Designing a nanobody against a Pseudomonadota recombinase

Target recombinase, possibly a single domain of it: MGGVPPLGYDVDNRLLVINETEAAVVRRIFEEMLTIGSPTQIAAKLTAEGVTTKAWTTQEGQTRSGTRIDKKYLHKLLRNRIYLGELSHKGNWFSGAHSAIIDMAL

Starting nanobody: QVQLVESGGGLVQAGGSLRLSCAASGFTDSFDFDAWYRQAPGKEREWVAAINSIIGFIRYADSVKGRFTISRDNAKNTVYLQMNSLKPEDTAVYYCNVRDLDDDDRKDQYWGQGTQVTVSA

Computed backbone of the complex, before any changes:
């Protein structure tokens, strides 16, 4: 696992594990898209609350701060099947070993 | 130019069923998130159901769970709302809402003109 895990997940022993604080944000985004329906308004709300993309510490101990969650980020997040427990490989989606954050019937 | 054509509304007795349809045309490729809303006289518009066709994400308002079913026919570019066990409280104008998640910030949500559903006691 060479990159920063997606918002909602950490890496443990080469597996994605749920980061519950971040997963709450992911679930909120999916739910607010149902009621608000505007990624622009959702992004503005998250920015006002100081909610960012994942912050990360490199192997060298350097901290990489999160950035503003904007409309483009939300667009990718809302299409990302990783939150259903799937993984992408060579442009295709497959069942992963990790837990889903979003239940399709939720 | 995007056009939404709603149909299936009408007058029905309590306990009855209706199926609403919303046919979308003029989309290039941005019809992944569809919703139904309703507005009763003197009330604010409220969300009823939504579907994300890309990942199969479906959600319902608590007031309609178990009675209403949202679905989409991608070949016909049409979203449906099957409404069973209708109650007088379901009386409202029902609106189809289609959301364009394209990267172009100037794209807006699209709304149908609404279809009246009236449920008599």
């Amino acid at each position: 696992m060479g990159g920063v895990p997606p918002l909602g997940y950490d890496v443990d022993n080469r597996l994605l594990v749920i980061n519950e604080t971040e997963a709450a944000v992911v679930r909120r985004i999916f739910e607010e898209m149902l009621t608000i329906g505007s990624p622009t308004q959702i992004a503005a709300k998250l920015t006002a609350e100081g909610v960012t993309t994942k912050a990360w510490t490199t192997q060298e101990g350097q901290t990489r701060s999160g950035t503003r969650i904007d409309k483009k980020y939300l667009h990718k997040l809302l299409r990302n099947r990783i939150y259903l427990g799937e993984l992408s490989h060579k442009g295709n989606w497959f069942s992963g070993a990790h837990s889903a954050i979003i239940d399709m019937a939720l | 130019q995007v056009q939404l054509v709603e149909s299936g509304g009408g007058l029905v007795q309590a306990g009855g069923s209706l199926r609403l349809s919303c046919a979308a045309s003029g989309f290039t490729d941005s019809f992944d998130f569809d919703a139904w809303y309703r507005q009763a006289p003197g009330k604010e518009r409220e969300w009823v159901a939504a579907i994300n066709s890309i990942i199969g994400f479906i959600r319902y308002a608590d007031s309609v769970k178990g009675r209403f079913t949202i679905s989409r026919d991608n070949a016909k570019n049409t979203v449906y709302l099957q409404m069973n066990s209708l109650k007088p409280e379901d009386t409202a104008v029902y609106y189809c809402n289609v959301r364009d998640l394209d990267d172009d910030d100037r794209k807006d949500q699209y709304w149908g003109q609404g279809t009246q559903v009236t449920v008599s006691a």

The site was largely helical. The nanobody's CDR2 lay against target Phe30, Leu34, Arg79 and the loop around Met104, while CDR1 met Met33, Leu34 and Arg79, and CDR3 reached Gly37, Pro39 and His75. Numbering runs sequentially along each chain, without an antibody scheme, and all changes were to the binder. Every structure and binding effect here is a model prediction, not an experimental finding.

1. L101I, in CDR3, left predicted affinity about level with the starting design, which remained the baseline. Leu101 had rested on target Pro39 and His75, whereas isoleucine touched His75 and Leu78. Hydrogen bonds were gained and lost elsewhere, so the rearrangements may have offset one another.

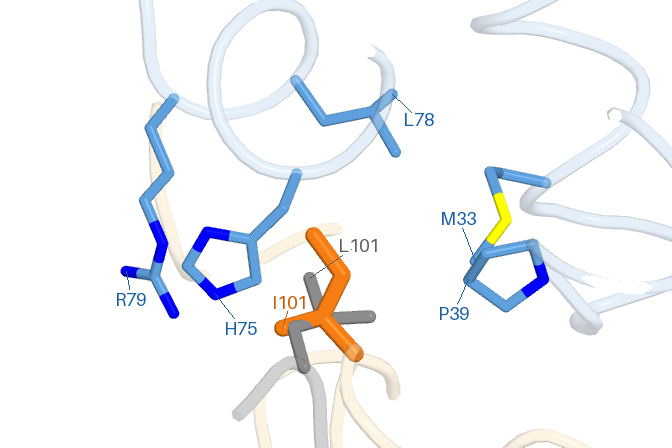
L101I near target Pro39, His75 and Leu78, with the old side chain gray, the new one orange and target residues blue. Each close-up shows one of several predicted models, with close polar atoms joined by dashes; the text counts only contacts that most of the models share.

2. R59T, R99H and D103N together came out behind in the prediction. The mutant could not be placed reliably on the target. Binder Arg59 had formed a salt bridge with target Glu31, and Arg99 had hydrogen-bonded to the Met33 backbone, while Asp103 only grazed the target. Shorter side chains probably could not replace the arginines' reach, though no change was isolated.

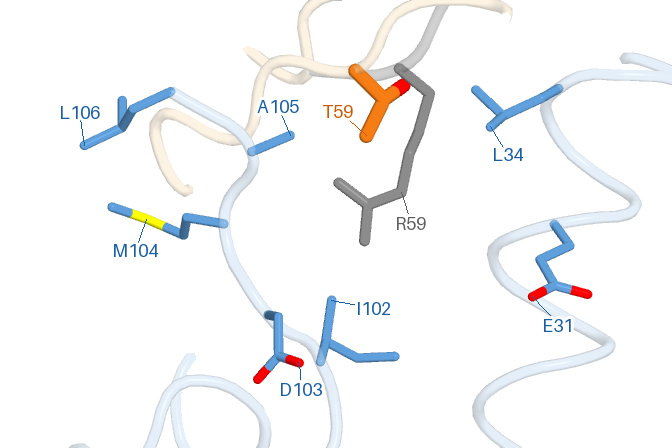
R59T beside target Glu31, Leu34, Asp103 and Met104.

3. N52I, I55L and D104Y gave a predicted gain and became the baseline. In CDR2, Asn52's hydrogen bond to the target Leu78 backbone gave way to isoleucine packing against Phe30. Leu55 kept its predecessor's partners, Phe30, Arg79, Arg81 and Leu84, and Tyr104 in CDR3 made no lasting contact. Covering the greasy Phe30 ring is a plausible explanation, but the credit belongs to the set.

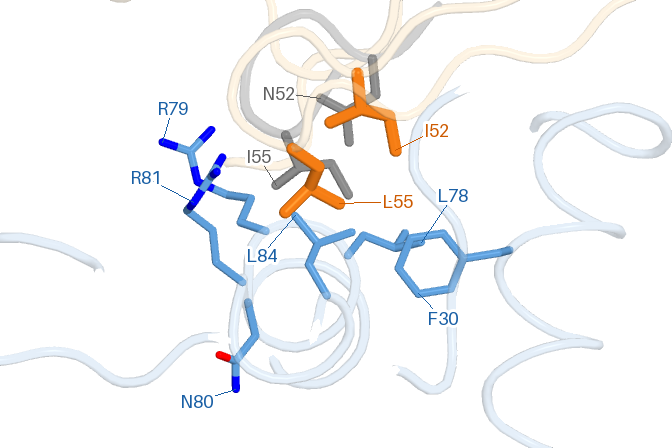
N52I and I55L among target Phe30, Leu78, Arg79, Arg81 and Leu84.

4. D105A made no appreciable difference to predicted affinity and was not kept. This CDR3 aspartate had only brushed target Lys71, and alanine found no regular partner, suggesting that the charge contributed little.

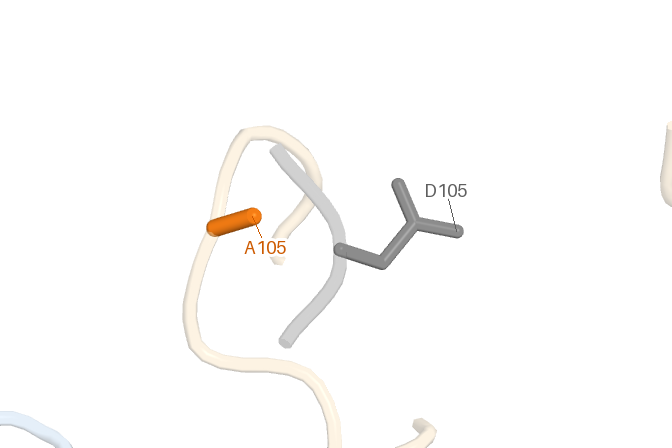
D105A, with no target residue close enough to draw.

5. With I52V, R106D and D108N, predicted affinity fell sharply. No dependable binding pose emerged. Binder Ile52 had covered target Phe30, and Arg106 had scarcely reached Lys71. Asp108, in CDR3, had hydrogen-bonded to Ser38 and Thr40 and formed a salt bridge with Lys71. Neutral asparagine cannot supply that charge, making D108N a suspect, although the other changes may have shared the cost.

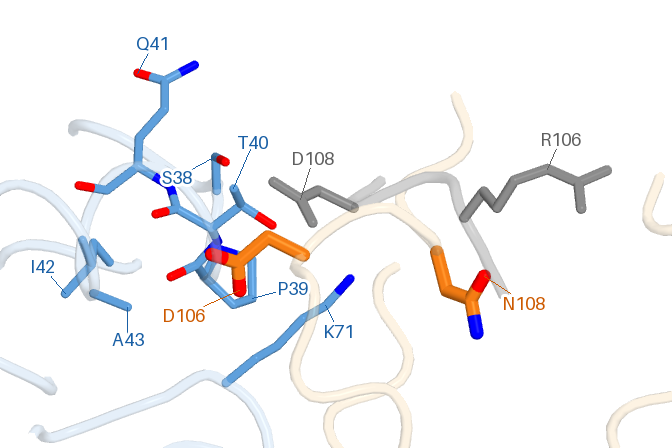
D108N and R106D near target Ser38, Thr40 and Lys71, with the mutant laid onto the earlier design's pose.

6. The mutant carrying I52A, I58T and K107S scored below the baseline. Ala52 no longer reached target Phe30, and with Thr58 the backbone hydrogen bond to target Met104 disappeared. Lys107 had been marginal, and serine made no consistent contact. The weakened CDR2 contacts seem the likelier cause.

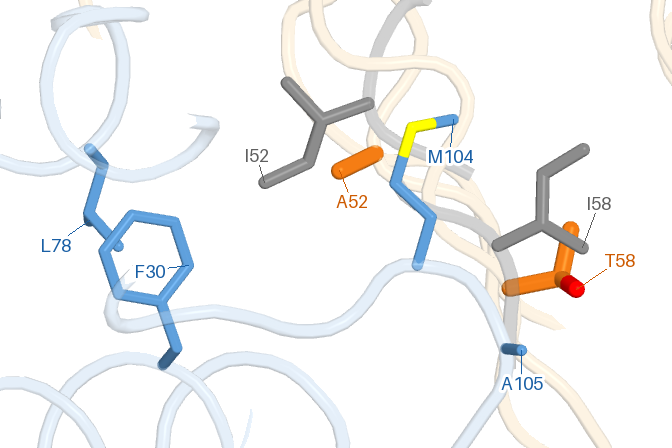
I52A and I58T near target Phe30, Leu78 and Met104.

7. F57M, I58L and L101H produced a predicted loss. Binder Met57 kept target Ile102 but gave up Phe30, Leu58 lost the backbone bond to Met104, and His101 touched His75 without leucine's backbone bond to it or packing on Leu78. Main-chain bonds do not use the side chain, but β-branched Ile58 may have helped hold the strand in position to make one.

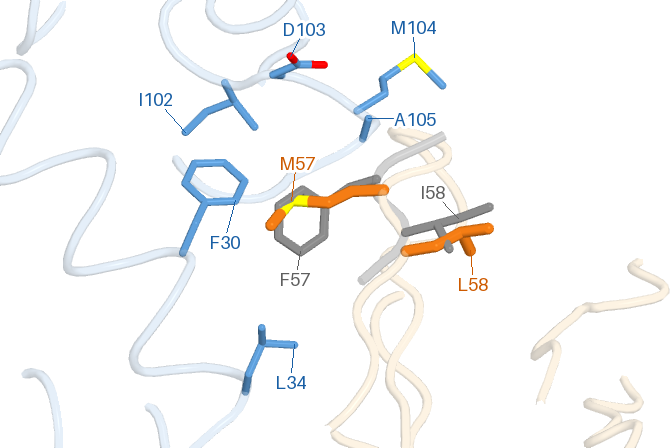
F57M and I58L near target Phe30, Ile102 and Met104.

8. Predicted affinity was lower with F33L, in CDR1. Leucine contacted the same target residues as phenylalanine, Met33 and Leu34, so the contacts do not readily explain the result. A broad aromatic ring may simply have covered this hydrophobic surface better.

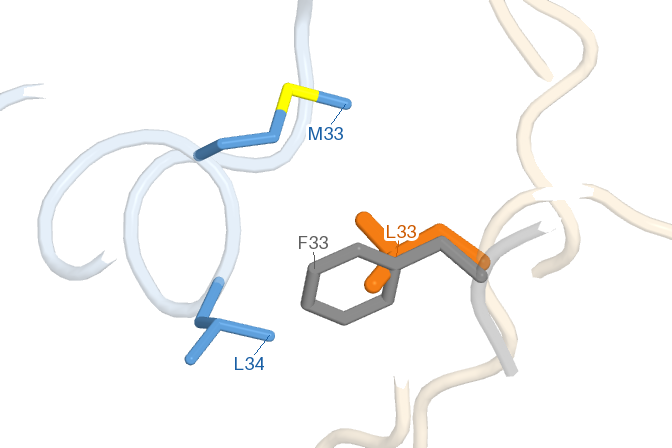
F33L against target Met33 and Leu34.

9. F57V came out ahead in the prediction and was carried forward as the baseline. The CDR2 ring had packed against target Phe30 and Ile102, and valine instead met Leu34 and Ile102. Binder Phe33 now reached Leu78, framework Trp47 bonded to the Leu34 backbone, and framework Tyr37 moved its backbone bond from Leu34 to Thr35. A compact side chain perhaps let the whole face settle more comfortably.

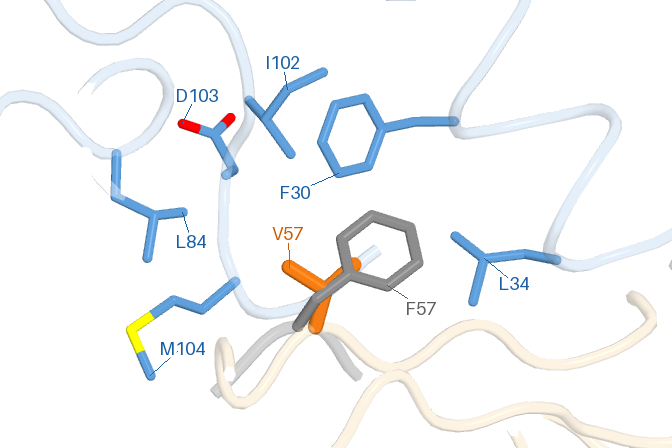
F57V near target Phe30, Leu34 and Ile102.

10. I51Q with V57F brought a large predicted loss. Binder position 51 hardly touched the target with either residue. The restored Phe57 spread over target Phe30, Leu34 and Ile102 through Met104, yet binder Tyr37, Asp100 and Gln109 lost hydrogen bonds. Wider local contact was thus no guarantee of a better fit. Polar glutamine may also have disturbed the nanobody's core, where position 51 usually points.

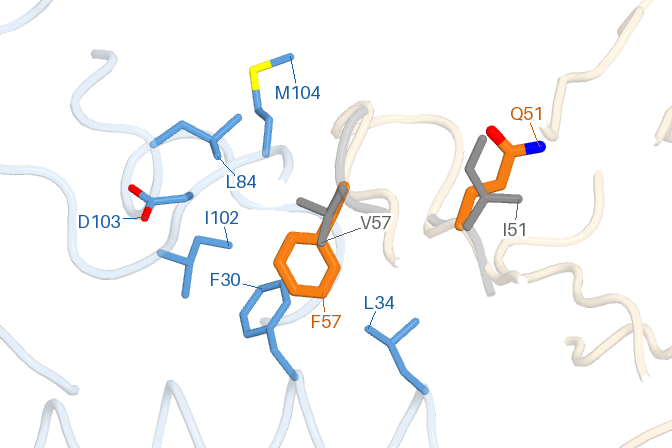
V57F and I51Q near target Phe30, Leu34, Ile102 and Met104.

11. R106D alone scored below the baseline. In CDR3, Arg106 had lacked a stable partner, while aspartate hydrogen-bonded to target Thr40. Elsewhere, however, binder Phe33 left Leu78, and Tyr37 and Arg59 lost bonds to the target backbone. The new bond apparently did not repay that shift.

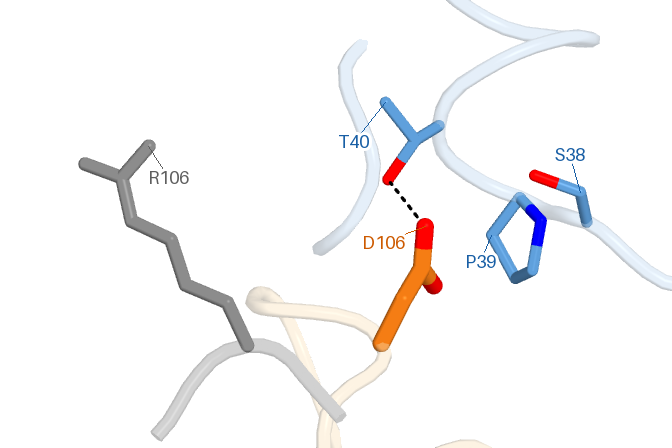
R106D near target Ser38, Pro39 and Thr40, with the old binder laid onto the new pose.

12. F33Y lowered predicted affinity. Tyrosine bonded to the target Leu34 backbone and packed on Met33, Leu34 and Gly37, but lost Leu78. Binder Arg99 traded its bond to the Met33 backbone for one to Gly37, and Tyr37 let go of Thr35. Accommodating the hydroxyl may have disrupted a better arrangement.

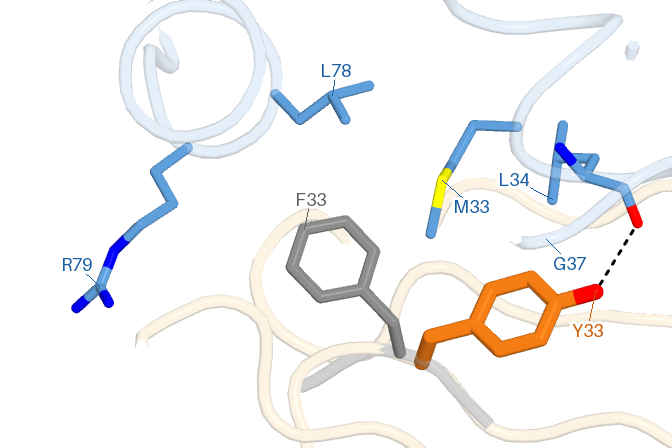
F33Y among target Met33, Leu34, Gly37 and Leu78.

13. Predicted affinity rose with I54Y and R59K, and this CDR2 mutant became the baseline. Tyr54 kept the contacts with target Arg79 and Arg81 and added packing on Arg81, as suits an aromatic ring beside arginine. Lys59 preserved the Glu31 salt bridge and gained packing on Glu31 and Thr35, while surrendering arginine's bonds to the target Asp103 and Met104 backbone. Either change could have driven the gain.

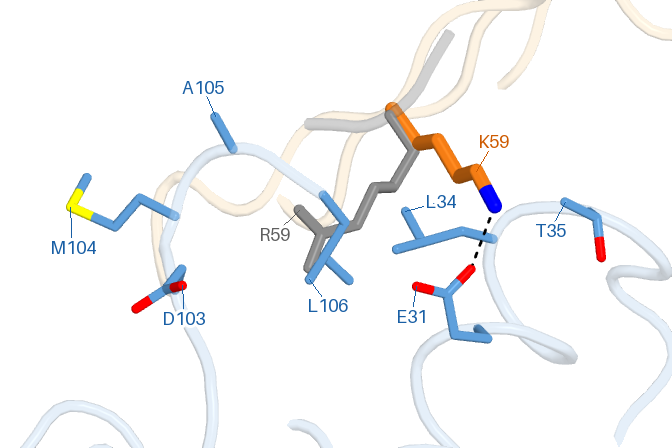
R59K beside target Glu31, Leu34, Thr35 and Leu106.

14. F33Y, tried on this new baseline, again came out behind in the prediction. Tyrosine bonded to the target Leu34 backbone but abandoned His75 and Leu78, and binder Arg99 lost its hold on Met33. The repeat supported a preference for a ring without a polar tip.

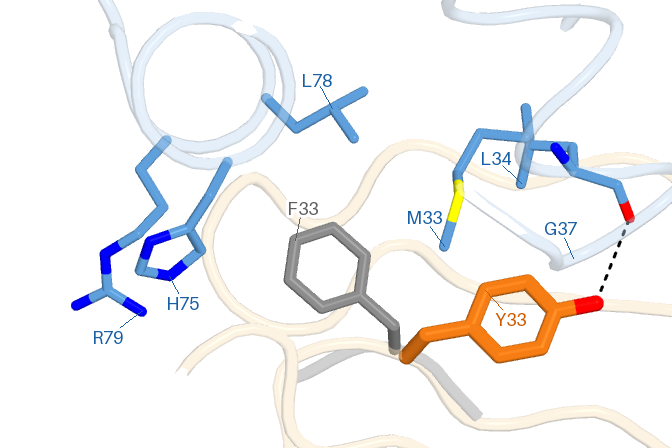
F33Y among target Met33, Leu34, His75 and Leu78.

15. Predicted affinity was much lower with I58L and K59L. Binder Leu58 lacked isoleucine's backbone bonds to target Met104 and Leu106. Uncharged Leu59 lost the Glu31 salt bridge and only skimmed Leu34, and Phe33 slipped off His75 and Leu78. Losing neighbouring anchors together probably loosened the interface, though their shares cannot be separated.

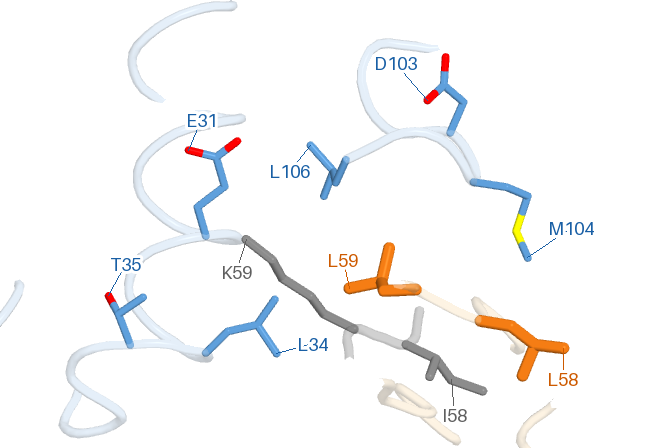
K59L and I58L near target Glu31, Leu34, Met104 and Leu106.

16. D103G scored about even with the baseline and was not adopted. The CDR3 aspartate had made only glancing contact with target Lys71. Glycine bonded to Lys71 through its backbone, and binder Asp102 gained a hydrogen bond to His75, with no clear predicted benefit.

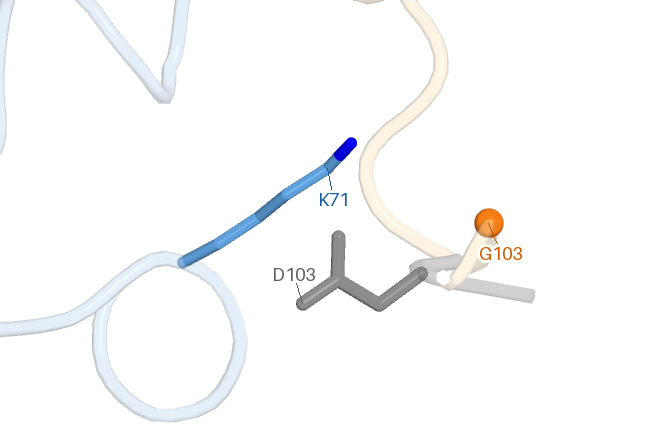
D103G beside target Lys71.

The best design was mutant 13, carrying N52I, I54Y, I55L, F57V, R59K and D104Y. It scored far above the start, with a confidently predicted interface.

Final nanobody: QVQLVESGGGLVQAGGSLRLSCAASGFTDSFDFDAWYRQAPGKEREWVAAIISYLGVIKYADSVKGRFTISRDNAKNTVYLQMNSLKPEDTAVYYCNVRDLDDYDRKDQYWGQGTQVTVSA

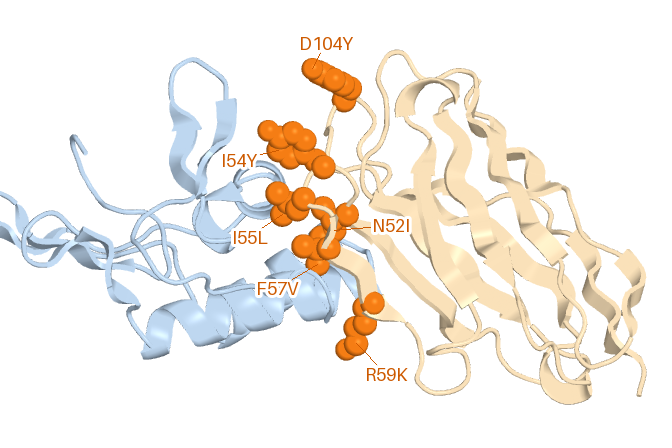
The final complex, with the target pale blue, the binder pale orange and side chains that differ from the start as orange spheres.

For this target, the predictions favor hydrophobic coverage of Phe30, Met33, Leu34 and Leu78, edged by charged and backbone contacts. Single changes gave the firmest evidence: binder position 33 preferred phenylalanine to leucine or tyrosine, and position 57 preferred compact valine to phenylalanine. Combined changes support Ile52 and Leu55 against target Phe30, Tyr54 beside Arg79 and Arg81, Ile58 pairing with the backbone at Met104 and Leu106, and a long positive side chain at 59 for Glu31.

The best model also retained binder Asp32 opposite target Arg79, Arg99 along the Met33 to Thr35 backbone, an aliphatic residue at 101 near His75, and Asp108 facing Ser38, Thr40 and Lys71. Binder positions 103 and 105 tolerated small neutral residues. The predictions argue against aspartate at 106 and, less directly, against shrinking 52, replacing Ile58 or removing the charges at 59, 99 and 108. They also discourage accepting a new hydrogen bond at the expense of established contacts nearby.